# Side-chain choices in a minibinder for an EF-Tu-like domain

Exposed β-strands pose a double chemical problem: their backbone groups need hydrogen-bond partners to replace water, while the nonpolar and charged side chains around them need compatible neighbours. Here a 67-residue minibinder faces such a surface on a translation elongation factor EFTu-like domain-containing protein from Bacteroidota.

Target: MGKAFGTDSQSTAVTAKYTIKDTFKITGRGLVLAGHIDEGIIYIGDFIEFNALDKRRKRKITGIEGIRKANPNKTNTGLLIKCEDENEIDELRTWRPDNEVGLIFKE

Starting binder: DRELIAKLFQAPPETQRRLAREAEREGLVVIRRTTVTVPGPSLRGPRTVPAHRFDFPDGTVSFRIDL

Predicted starting complex, target first:
């Protein structure tokens, strides 16, 4: 009976925090958020909630990537997210995140 | 394994390298050198950068990207 009212434990508990530093697209895969994990652990299937371009967005994480750079900039984990469509991918590629902190919720 | 994927890309770099070698040796992941294409700014052509492709038994694919 734990879900009789449609309450979802994912919507009530933050399981990780992720600082978004940049975005890029991988051809054939989709949009990747680049940054680092501040606390917690992120799993494929989790959701990230963040503000971008004056909209609060909540998107499923469909992949986890490693990022290796020659110069340090605290960007070592990528999150592939499921955007609503190609237009959102194009929109978020132009976004400058300015250290936006995304909140992670369990699937 | 969700835990393996999480640790492979979120642990400290030395730990990630050790886990990747151990997982590959145990047959838990197949790792191959490859490239990925990252489109540049809107009017620039795409960039092709080195990467490693990780293939997991459940069909999950992840990349480690050398930018």

All structures and changes in binding come from computation, not experiment. Each variant makes one substitution in the current lead, initially the starting binder, and is compared with it.

## S62L

Binder S62, in strand 3, hydrogen-bonds to the backbone of target I64. With leucine here, the predicted effect is strongly negative. L62 rests against I64 without that bond, and binder V36 loses contact with target I26. Both the missing hydroxyl and the added bulk may contribute.

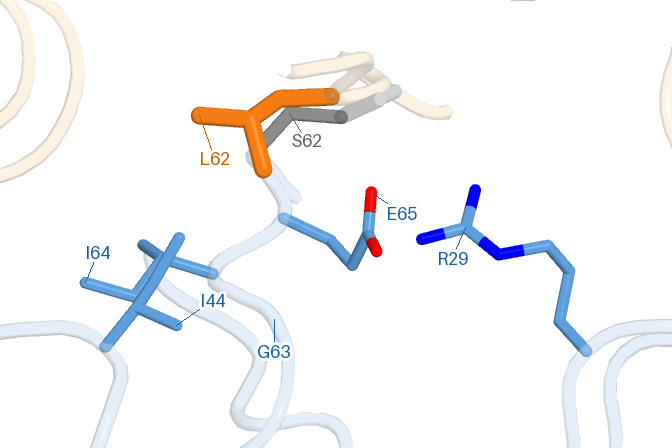
S62L near target R29, I44, G63, I64 and E65, with the old side chain gray, the new one orange and target residues blue. Here and below, any dashes link polar atoms that lie close in one sampled model; the discussion ignores those that don't recur across predictions.

## L43F

L43 lies in a binder loop and has no lasting contact with the target. Phenylalanine performs about equally in silico. It finds no steady partner either, so its larger surface probably goes unused.

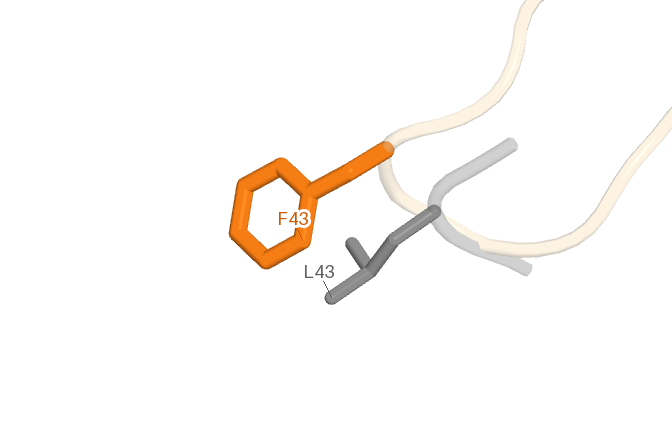
L43F, with no target residue near enough to draw.

## V36I

In binder strand 1, V36 leans against target I26. Isoleucine outperforms it in silico, and this variant becomes the current lead. I36 keeps that contact, although binder R64 loses its contact with target G66. The extra carbon plausibly improves the nonpolar fit while preserving the β-branching that suits a strand.

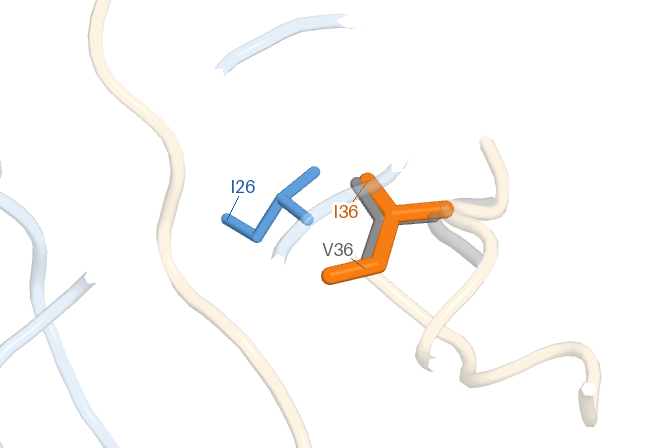
V36I beside target I26.

## Q16F

Q16, in the binder's second helix, only grazes target T75. Phenylalanine is expected to hurt considerably. F16 makes no persistent target contact, while binder R2 gains a hydrogen bond to the backbone of target I44. These changes do not explain the penalty.

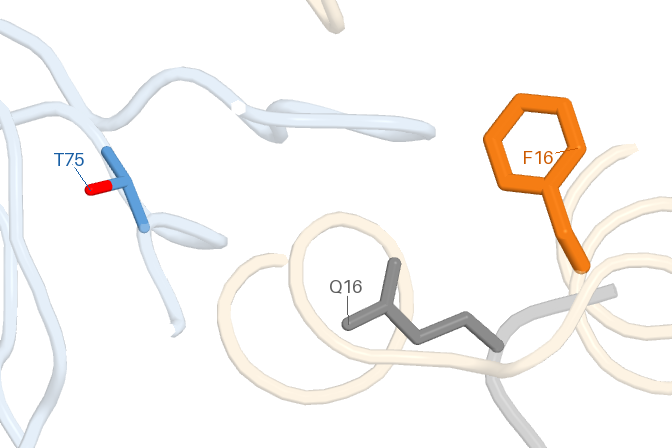
Q16F near target T75.

## R2I

Binder R2, at the start of helix 1, lies against target Y43. The isoleucine variant underperforms badly in silico. Its position on the target becomes uncertain, so no new contacts can be assigned. A short, branched side chain may be a poor replacement for arginine's long, flexible, charged one.

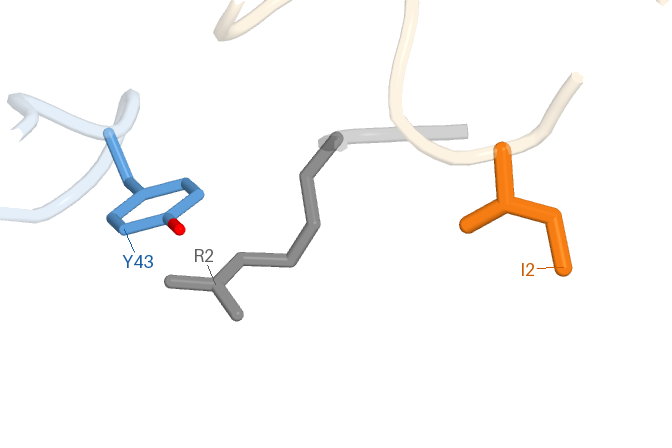
R2I beside target Y43, with the variant overlaid on the earlier design's pose.

## F63Y

In strand 3, binder F63 contacts target R29, and its backbone hydrogen-bonds with target E65 and G66. Tyrosine leaves predicted binding essentially unchanged. Y63 keeps these interactions, though binder G40 loses a backbone hydrogen bond to target R93. The shared aromatic ring seems sufficient, and the lead keeps F63.

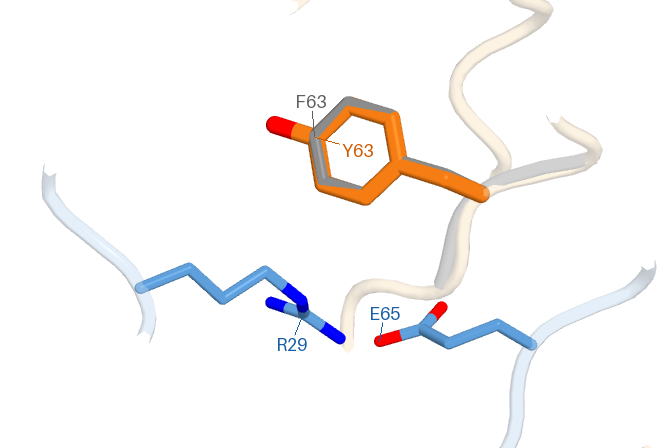
F63Y with target R29 and E65.

## I65G

Binder I65 sets its side chain against target F24 and pairs its backbone with target G66 and R68. The predicted effect of glycine is severely negative, and no reliable binding geometry emerges. Glycine removes the nonpolar side chain and loosens the backbone, which probably undermines both packing and strand pairing.

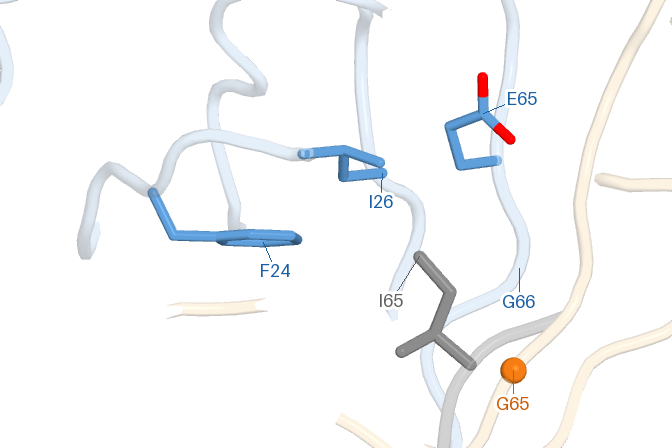
I65G among target F24, I26, E65 and G66.

## L67H

The binder's terminal L67 touches target F24 and I67 and pairs its backbone with target R68. Histidine is predicted to be roughly neutral. H67 merely brushes R68, and the bond from binder G40 to target R93 disappears. The contacts of this chain end apparently contribute little.

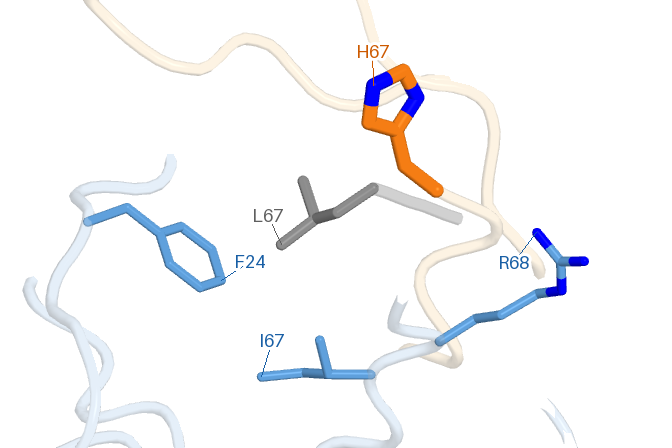
L67H near target F24, I67 and R68.

## R2W

Tryptophan now replaces binder R2, the neighbour of target Y43. This substitution is expected to hurt greatly. As with isoleucine, the binder cannot be placed with confidence. Two differently shaped hydrophobic residues fare poorly, suggesting that arginine's charge or flexibility matters, although its contact with Y43 does not reveal which.

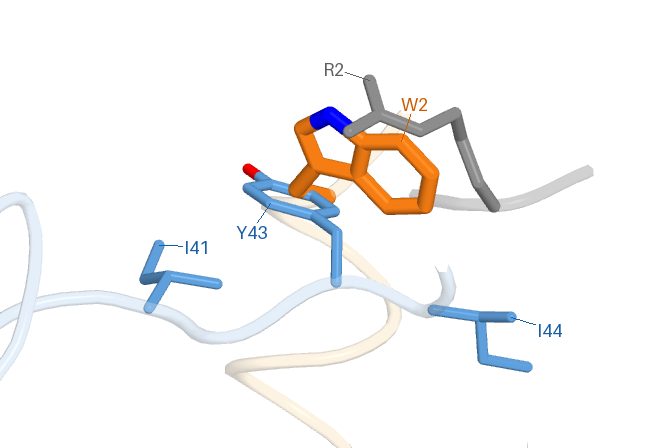
R2W near target I41, Y43 and I44, with the variant overlaid on the earlier design's pose.

## P39E

Binder P39, in strand 1, sits against target K25 and R93. The predicted effect of glutamate is positive, and the current lead now carries I36 and E39.

E39 forms a backbone hydrogen bond with K25 and a salt bridge with R93. Binder P41 gains contacts with target W95 and R96, including a hydrogen bond to R96, while binder G40 and L67 lose their links to target R93 and I67, respectively. Proline lacks a backbone NH, so replacing it plausibly extends the strand pairing. This variant alone cannot separate that effect from charge.

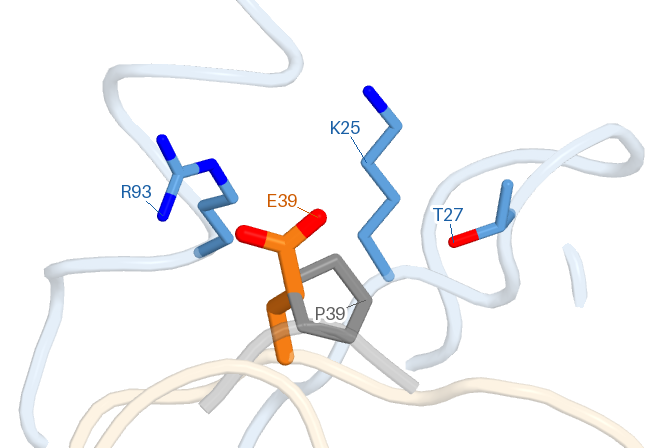
P39E with target K25, T27 and R93.

## S42A

The binder's loop residue S42 hydrogen-bonds to target D22. Alanine makes no appreciable difference in silico. A42 only skims target D22 and R96, and binder R64 comes near the like-charged target R68. The lost bond may be worth little because water can replace it.

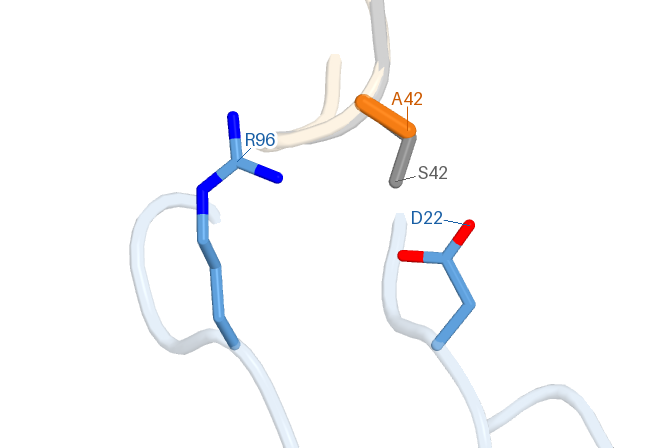
S42A near target D22 and R96.

## E39K

Lysine reverses the charge of binder E39, which pairs with the backbone of target K25 and forms a salt bridge with target R93. The variant matches the current lead in silico. K39 keeps the backbone bond and lies against R93 despite their like charges. The gain over proline therefore probably owes more to the backbone than to the salt bridge.

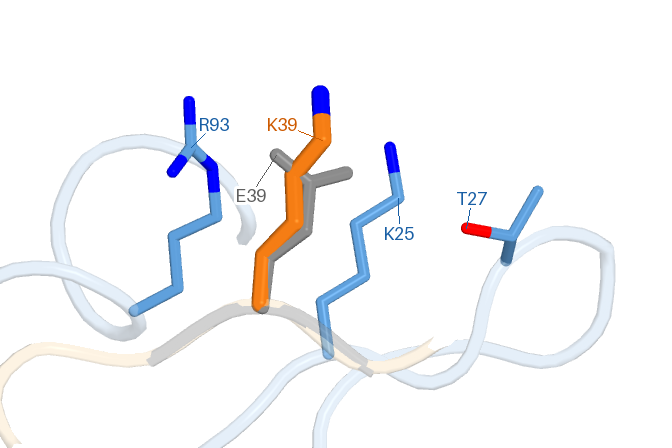
E39K with target K25, T27 and R93.

## V61A

Binder V61, in strand 3, hydrogen-bonds through its backbone to target R29. Alanine is expected neither to help nor to hurt. A61 retains the bond, consistent with an interaction that does not need valine's branches.

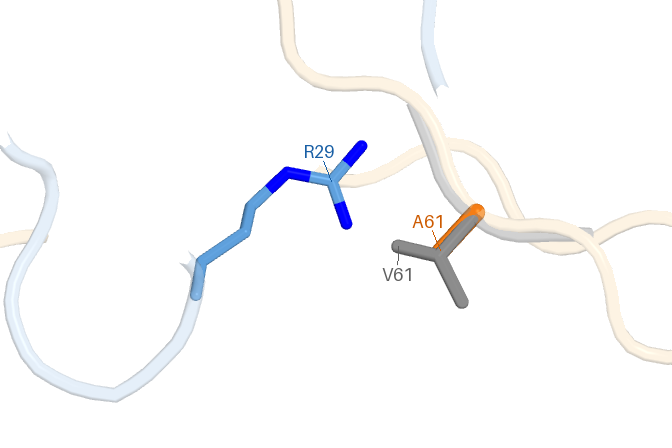
V61A beside target R29.

## F63Y in the E39 background

In the current lead, binder F63 touches target R29 and E65 and makes backbone bonds with E65 and G66. The predicted effect of tyrosine is again negligible. Y63 gives up the packing against E65 but keeps the rest, and its hydroxyl finds no target partner.

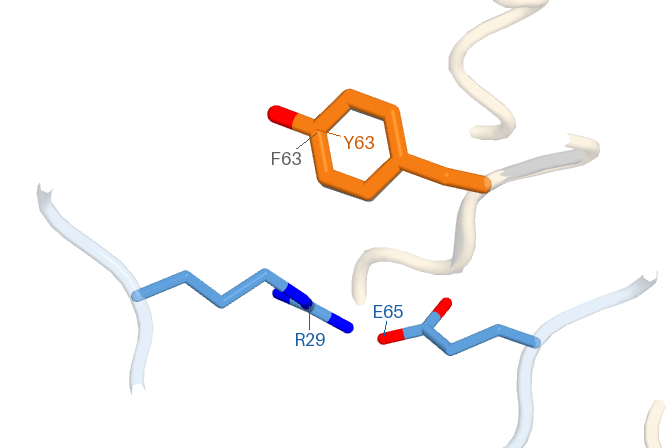
F63Y in the E39 background, with target R29 and E65.

## E39D

Aspartate shortens binder E39, the partner of target K25 and R93, by one carbon. Computed binding stays about level. D39 preserves the backbone bond and salt bridge and also rests against R93. Glutamate, lysine and aspartate all pair with K25 and fare alike, reinforcing the backbone explanation.

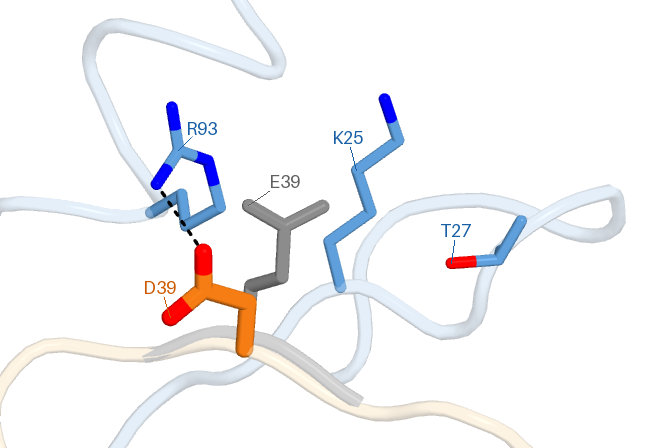
E39D with target K25, T27 and R93.

## S62D

Aspartate replaces binder S62, which hydrogen-bonds to the backbone of target I64. This variant underperforms in silico, though less severely than S62L. D62 keeps a bond to I64, presses against that residue and forms a salt bridge with target R29. However, it sits near the negative target E65, which loses its packing with binder F63. Repulsion may contribute, and both replacements suggest that there is little room beyond serine.

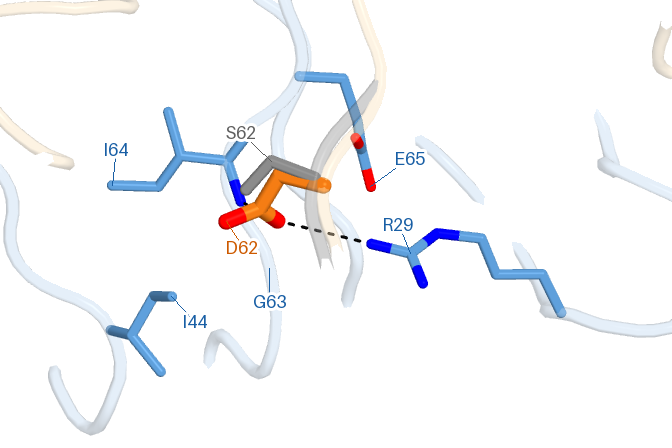
S62D among target R29, I44, G63, I64 and E65.

## What the target asks of a binder

The best design combines V36I and P39E and far outperforms the starting binder in silico, with a confidently modelled interface.

Final binder: DRELIAKLFQAPPETQRRLAREAEREGLVVIRRTTITVEGPSLRGPRTVPAHRFDFPDGTVSFRIDL

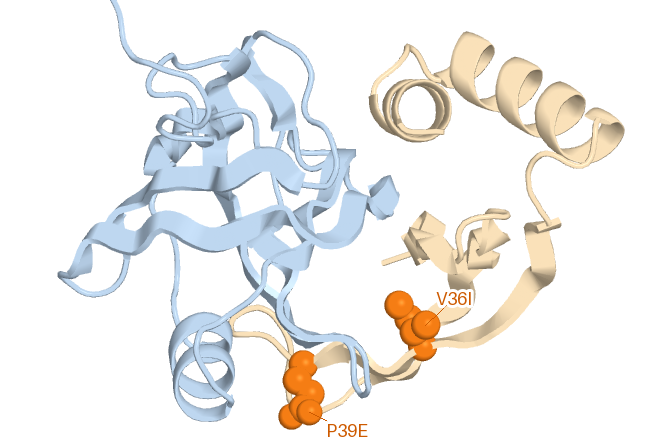
The final complex, with the target pale blue, the binder pale orange and the side chains changed from the start as orange spheres.

The predictions favor backbone pairing along two binder strands: T37 and E39 with target T27 and K25, and F63 and I65 with target G66 and R68. Binder position 39 appears to need a backbone NH more than a particular charge. Nonpolar side chains accompany this pairing, with isoleucine at binder position 36 against target I26 and at 65 against target F24. Position 63 accepts either phenylalanine or tyrosine, while 62 favors small, polar serine.

Binder helix 1 covers target Y43 and its neighbours. It does best with arginine at position 2, and its other contacts, including F9 and Q10, remain untested. Binder positions 42, 43, 61 and 67 tolerate the substitutions tried, without predicted gain.

The choices to avoid, on these computed results, are proline at binder position 39, glycine at 65, leucine or aspartate at 62, isoleucine or tryptophan at 2, and phenylalanine at 16.